Interviewer: The target is the PpiC domain of the foldase PrsA from Lactococcus lactis subsp. cremoris: QPKVTVQHILTSDEDTAKQVISDLAAGKDFAMLAKTDSIDTATKDNGGKISFELNNKTLDATFKDAAYKLKNGDYTQTPVKVTDGYEVIKMIN

The starting design is a nanobody: QLQLVESGGGLVQAGGSMRLSCAASRNIIYLHMGWHRQAPGKQRELVAKIYKGDTYYADSVKGRFTISRDNTKNTVYLQMNSLKVEDTAVYYCAARDSPVQPPYWGQGTQVTVSS

The predicted pose of the binder on its target:
Amino acid sequence: QPKVTVQHILTSDEDTAKQVISDLAAGKDFAMLAKTDSIDTATKDNGGKISFELNNKTLDATFKDAAYKLKNGDYTQTPVKVTDGYEVIKMIN
Amino acid sequence: QLQLVESGGGLVQAGGSMRLSCAASRNIIYLHMGWHRQAPGKQRELVAKIYKGDTYYADSVKGRFTISRDNTKNTVYLQMNSLKVEDTAVYYCAARDSPVQPPYWGQGTQVTVSS
């Protein structure tokens, strides 16, 4: 089964997610921002990386829709509202 | 399917303490467990979460609330100390297999903090 790998940063509020996007646009490293700013304790210390099968049927629909619109290397330009807060997502492959 | 049953809610005076429990219908060792709350007229918000030994707390509850788990009982706890009227909400247990999946929810338990 083909796999999708993204990096993601979950923040508790929208303004923090906007600051992360601004920092990414300024050239800061996604992995460092995940470590400092993400509230997803499962992935924050591993660059925010998560992989799942391309045909995964249990992904959060909002997360999936935002992630699958990205070209490799691109990240979301606006915060993505999810259950635990706001996501910033970067497509890896 | 995963079933989650919360208990322990009720009425408490400000400054008091209360412990919530969430019993799961299956092994929780690899689940991302958490507590959310919803005050009247507000959206549900994350309060605390635990995955293995790693915890997260919302700023509004840091130092007052403690999430813990007992894997032998498949149960997650939320110890709430120094309660404030602002903590009044329905508290929901949440569980998921992955941080990017929607959670399974319990039915919620009411916590009411009186001044």

How does it sit?

Designer: Every structure here is predicted, and every verdict on binding is computed from those structures rather than measured. Numbering runs sequentially along each chain, not by an antibody scheme.

In the binder's CDR3, Pro99 and Val100 lie against target Ile50, with Val100 also reaching Leu59 and Phe63, while binder Gln101 and Pro102 follow the target loop from Thr58 to Asp60. CDR2 covers target Ile39, Thr41 and Ala42. Binder His36, Leu46, Lys49 and Arg96 gather around target Asp84, and binder Pro103 and Trp105 rest on neighbouring Thr83.

Interviewer: Does K49N, in CDR2, make the binder stick better?

Designer: No, predicted binding is far worse. Lys49 forms a hydrogen bond to the backbone of target Ile39 and a salt bridge with target Asp84. With asparagine, the binder has no reliable placement, perhaps because this short, polar side chain cannot span the gap. The starting design remains the incumbent, our best so far.

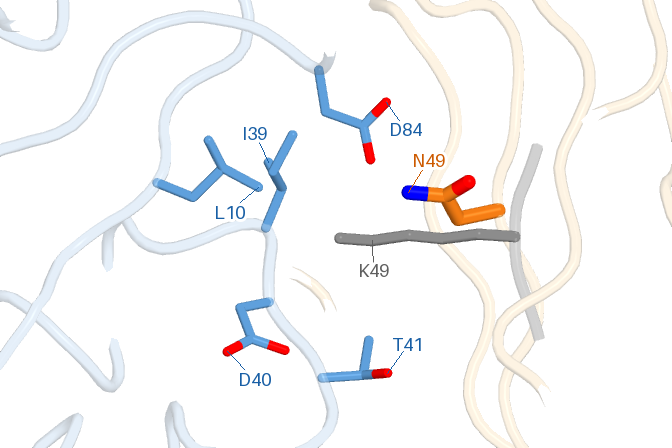
K49N beside target Ile39 and Asp84, with the old side chain gray, the new one orange and target residues blue. Throughout, dashed lines are the polar contacts of just the one model drawn; the text follows the consensus of the predictions, so the two can differ.

Interviewer: Is binding gained or reduced with Q101S, in CDR3?

Designer: Gained, in the prediction, and this variant becomes the incumbent. Glutamine lies against target Thr58 and hydrogen-bonds to it. Serine only grazes Thr58 and Asp60, and binder Pro103 loses contact with target Thr83. Those losses don't explain the gain, though a smaller residue may let the loop settle more comfortably.

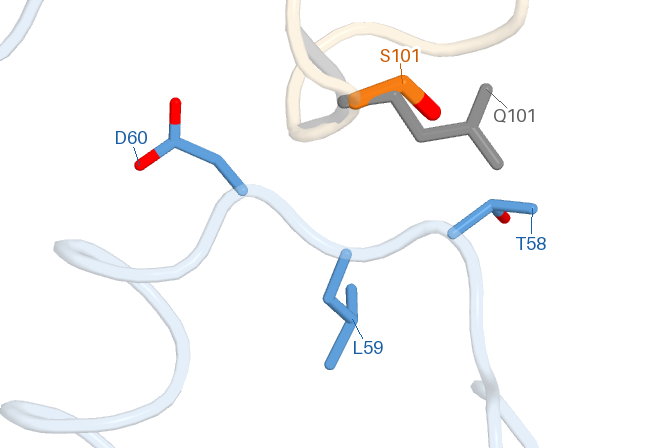
Q101S beside target Thr58, Leu59 and Asp60.

Interviewer: Choose a label for H32W, in CDR1: beneficial, detrimental or neutral.

Designer: Detrimental, by a large predicted margin. Histidine just brushes target Ala42, yet with tryptophan no convincing complex emerges. Light contact need not mean spare room, and the larger ring system may not fit. His32 stays.

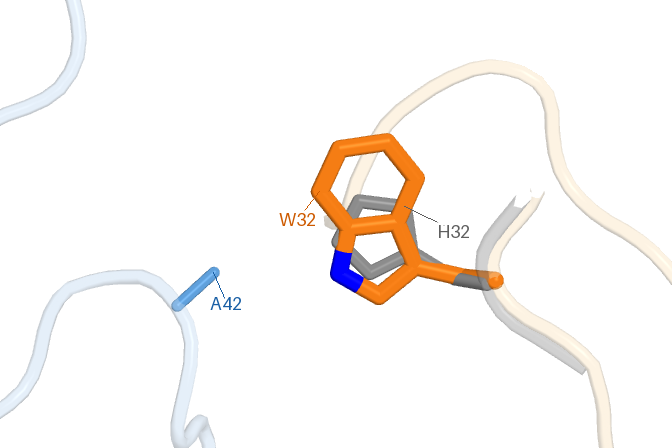
H32W beside target Ala42.

Interviewer: Judge the V100L variant, in CDR3: does binding drop?

Designer: Yes, it is predicted to drop sharply. Valine nestles among target Ile50, Leu59 and Phe63, while its backbone hydrogen-bonds to that of target Asp60. Leucine leaves the binder's position uncertain. It is also hydrophobic but branches farther from the backbone, so shape may be the problem. The incumbent keeps valine.

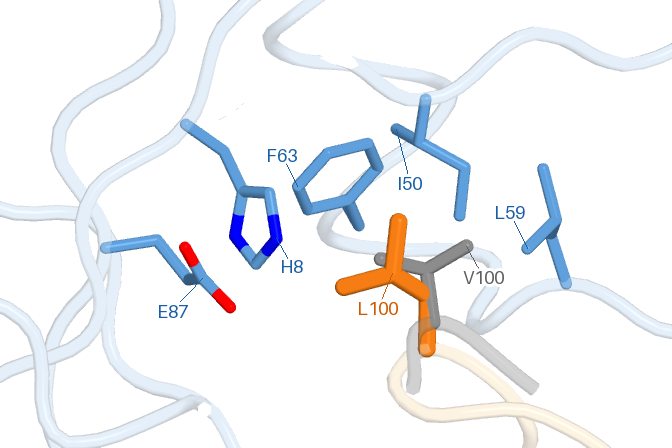
V100L among target Ile50, Leu59 and Phe63.

Interviewer: Does the neighbouring swap, P99S, improve the binder's hold?

Designer: No, modelled binding is worse, so proline stays. Its ring rests against target Asp40 and Ile50. Serine makes a hydrogen bond to Asp40 but gives up that packing. The new bond apparently cannot replace proline's nonpolar surface or its restraint on the loop.

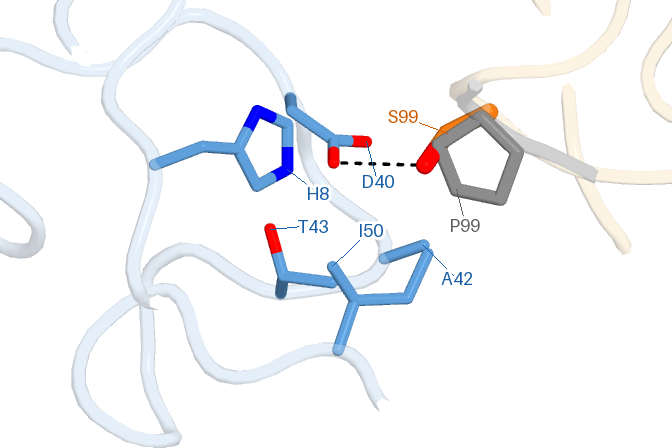
P99S near target Asp40 and Ile50.

Interviewer: With R96K, in CDR3, is binding gained or reduced?

Designer: Gained, by the computation, and the swap joins Q101S in the incumbent. Either residue forms a salt bridge with target Asp84. With lysine, binder His36 and Pro103 come against target Thr83, although binder Lys49 loses its own bridge to Asp84. The slimmer charged group may allow a closer fit to this target loop.

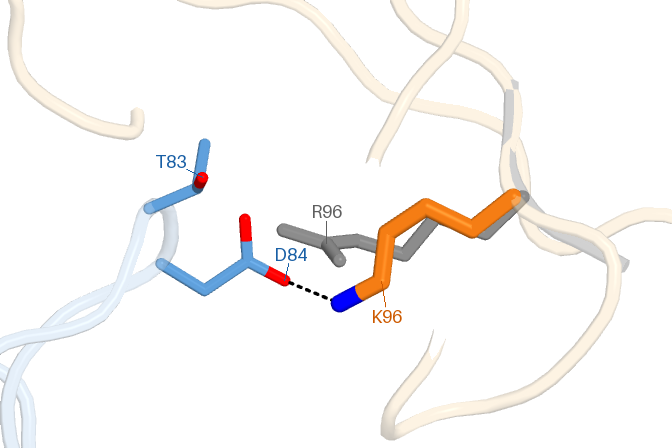
R96K beside target Thr83 and Asp84.

Interviewer: Is V100M beneficial, detrimental or neutral?

Designer: Strongly detrimental in the prediction. Valine's seat among target Ile50, Leu59 and Phe63 gives way to an unreliable arrangement of the whole complex. Methionine is long and flexible, and probably lacks the compact shape this hydrophobic patch suits. The incumbent stands.

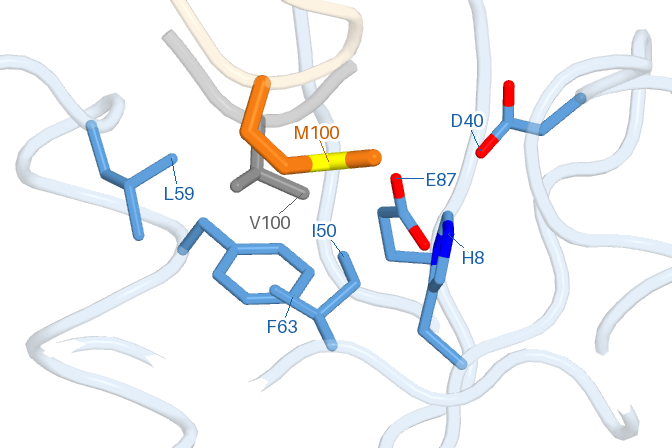
V100M among target Ile50, Leu59 and Phe63.

Interviewer: Does binding drop with Y56L, in CDR2?

Designer: Yes, computed binding falls a long way, and tyrosine is kept. It lies against target Ile39, whereas the leucine variant finds no dependable placement. Leucine might seem a natural partner for isoleucine, but hydrophobicity alone appears insufficient here.

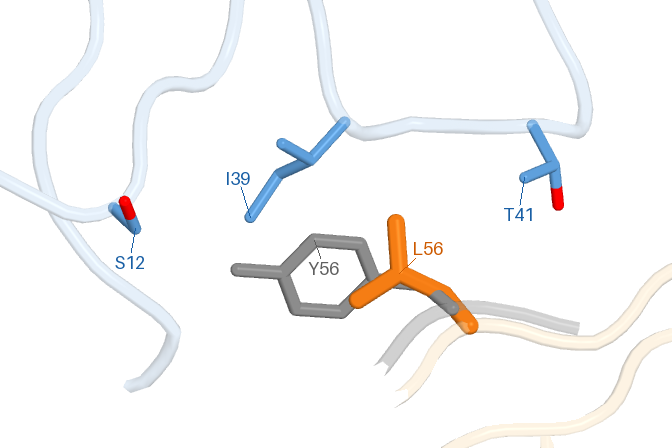
Y56L near target Ser12, Ile39 and Thr41.

Interviewer: Does Y56T make it stick better?

Designer: No, it is expected to bind worse. Threonine keeps the contact with target Ile39 and adds a hydrogen bond to its backbone, and binder Lys49 now leans on Ile39 too. The added contacts don't account for the decline, which may reflect the loss of tyrosine's broad ring. The incumbent is unchanged.

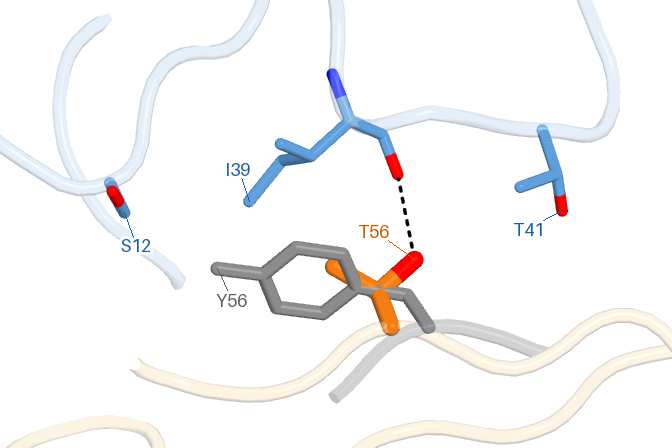
Y56T near target Ser12, Ile39 and Thr41.

Interviewer: Is binding gained or reduced with P99N?

Designer: Greatly reduced, according to the prediction. Where proline fits against target Asp40 and Ile50, asparagine yields no trustworthy complex. A polar amide and a freer backbone are plausibly poor substitutes for a rigid, nonpolar ring. Pro99 remains.

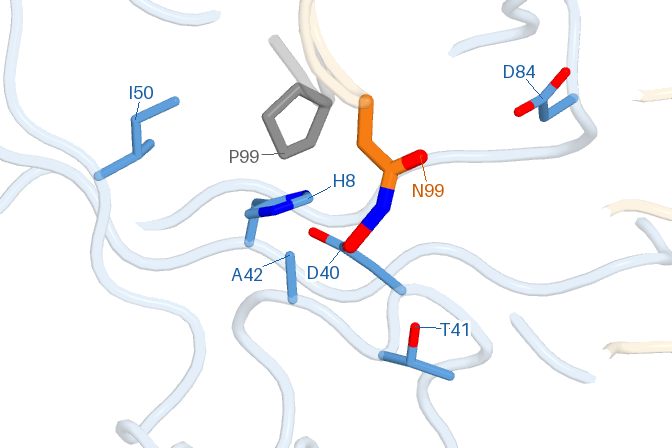
P99N near target Asp40, Ala42 and Ile50.

Interviewer: Which label fits K49M: beneficial, detrimental or neutral?

Designer: Neutral, as modelled, so lysine stays. In this incumbent, Lys49 hydrogen-bonds to the backbone of target Ile39 but no longer bridges to Asp84. Methionine trades that bond for packing against Ile39, while binder His36 loses contact with target Thr83. Set beside asparagine, this suggests that length matters more than charge, though the two swaps start from different incumbents.

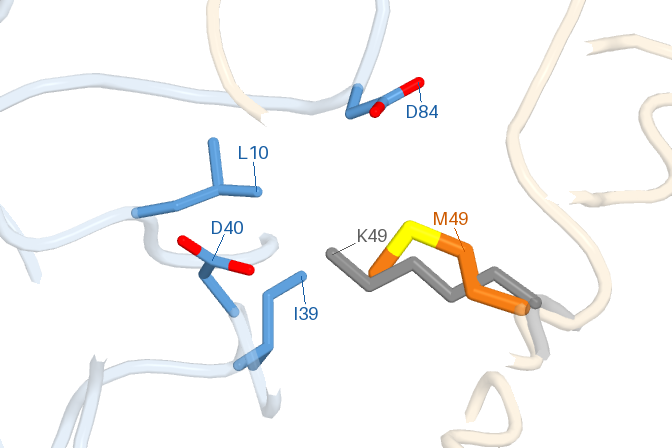
K49M near target Leu10, Ile39 and Asp84.

Interviewer: Judge V100H: does binding drop?

Designer: Yes, steeply in the prediction, and the incumbent holds. The binder can no longer be placed with confidence. Histidine brings a wider, polar ring to the spot where valine meets target Ile50, Leu59 and Phe63, probably a mismatch in both shape and chemistry.

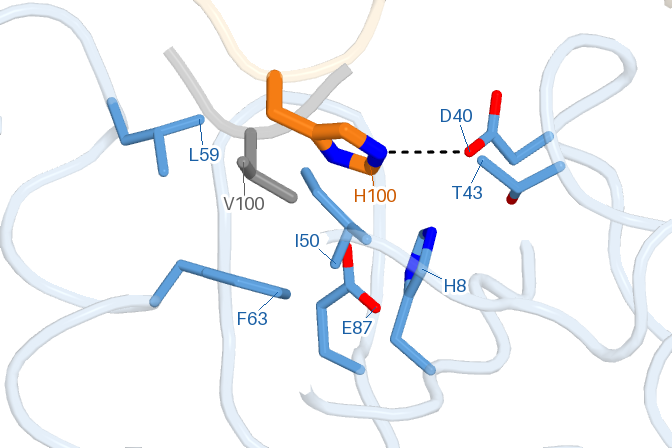
V100H among target Ile50, Leu59 and Phe63.

Interviewer: Does V100I tighten the binder's grip?

Designer: No, predicted binding stays roughly where it is. Isoleucine preserves valine's hydrophobic contacts and the backbone bond to target Asp60, and also reaches target Phe52. Unlike leucine, methionine and histidine, both residues branch at the first side-chain carbon, which may be what this site requires. The extra reach brings no clear benefit, so valine stays.

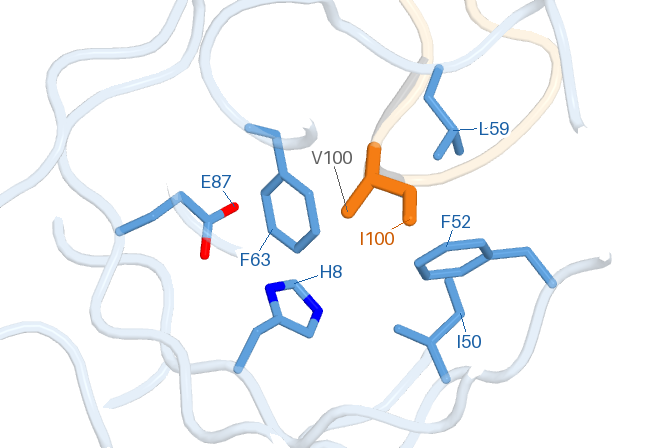
V100I among target Ile50, Phe52, Leu59 and Phe63.

Interviewer: Is binding gained or reduced with P102R, in CDR3?

Designer: Gained, in the model, making this variant the incumbent. Proline rests on target Asp60. Arginine instead lies along target Thr58, pairs with it backbone to backbone, and hydrogen-bonds to the backbone of target Lys57. Proline has no backbone NH to donate, so replacing it may help the loops pair.

Nearby, binder Val100 picks up target His8. Binder Ser101, which before this swap bonds to the backbone of target Thr58, now sits against that residue and bonds to its side chain.

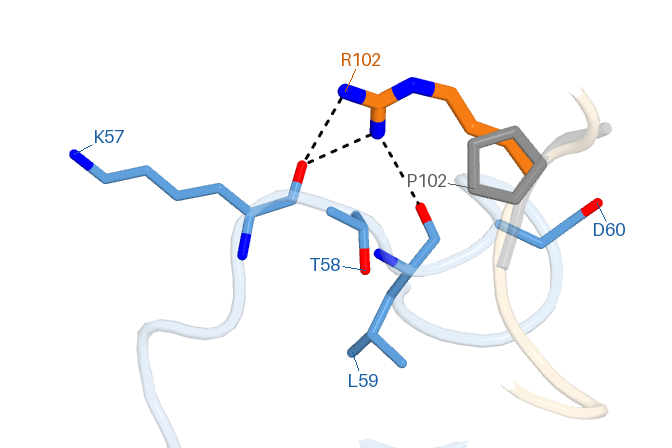
P102R beside target Lys57, Thr58 and Asp60.

Interviewer: Would you call Y56H beneficial, detrimental or neutral?

Designer: Neutral by prediction, so the incumbent keeps tyrosine. Histidine lies against target Ile39 as tyrosine does, though binder Ser101 loses its packing against target Thr58. Since leucine and threonine both fare worse, a flat aromatic ring seems to be the useful feature.

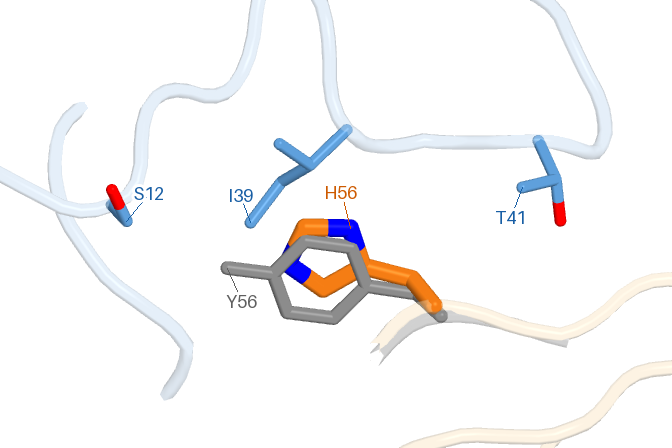
Y56H near target Ser12, Ile39 and Thr41.

Interviewer: Does binding drop in the P99Q variant?

Designer: Yes, a large drop is predicted, and proline is retained. Its fit against target Asp40 and Ile50 gives way to a complex too uncertain to interpret. As with serine and asparagine, a polar side chain seems unable to do the ring's job.

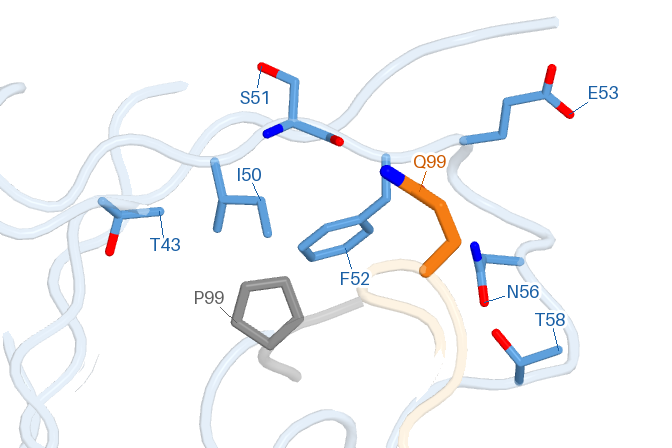
P99Q, with the variant laid onto the earlier design's pose, near target Ile50, Phe52 and Thr58.

Interviewer: Does S101T make the binder stick better?

Designer: No, computed binding is about the same, and serine stays. Threonine still touches target Thr58 but loses the hydrogen bond, and binder Val100 loses target His8. Given the glutamine comparison, small size may matter more here than that bond.

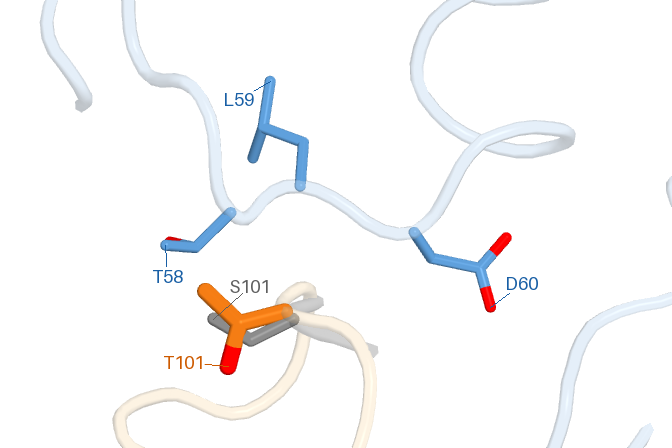
S101T beside target Thr58, Leu59 and Asp60.

Interviewer: Which design comes out best overall?

Designer: The one carrying R96K, Q101S and P102R. It is predicted to bind far better than the start, with a confidently modelled interface. Its sequence is: QLQLVESGGGLVQAGGSMRLSCAASRNIIYLHMGWHRQAPGKQRELVAKIYKGDTYYADSVKGRFTISRDNTKNTVYLQMNSLKVEDTAVYYCAAKDSPVSRPYWGQGTQVTVSS

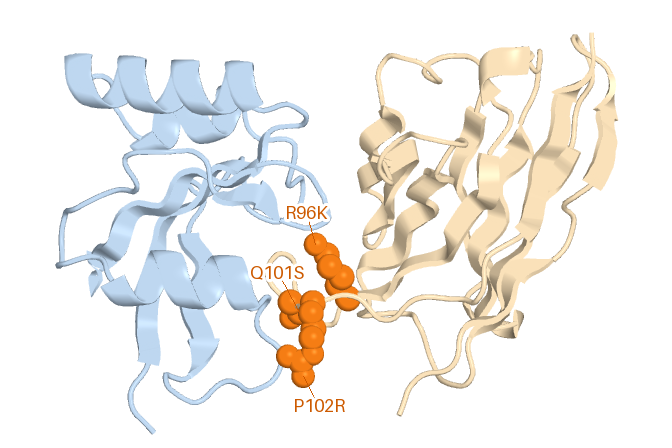
The whole final complex, with the target pale blue, the binder pale orange and the side chains changed by R96K, Q101S and P102R as orange spheres.

Interviewer: What does this target want from a binder?

Designer: The predictions favor a closely fitted CDR3: proline at 99 against target Asp40 and Ile50, and valine or isoleucine at 100 in the patch formed by target Ile50, Phe52, Leu59 and Phe63. They prefer a small serine or threonine at 101, and arginine at 102 to pair with the backbone of target Lys57 and Thr58. At binder position 96, lysine is favored over arginine as the partner for target Asp84, with framework residues resting around Asp84 and Thr83.

In CDR2, they favor a long side chain at 49, lysine or methionine, and an aromatic ring at 56, tyrosine or histidine, both facing target Ile39.

They argue against tryptophan at binder position 32, asparagine at 49, leucine or threonine at 56, polar replacements for Pro99, and leucine, methionine or histidine at 100. Throughout, the shape of a side chain appears a better guide than whether it adds a contact.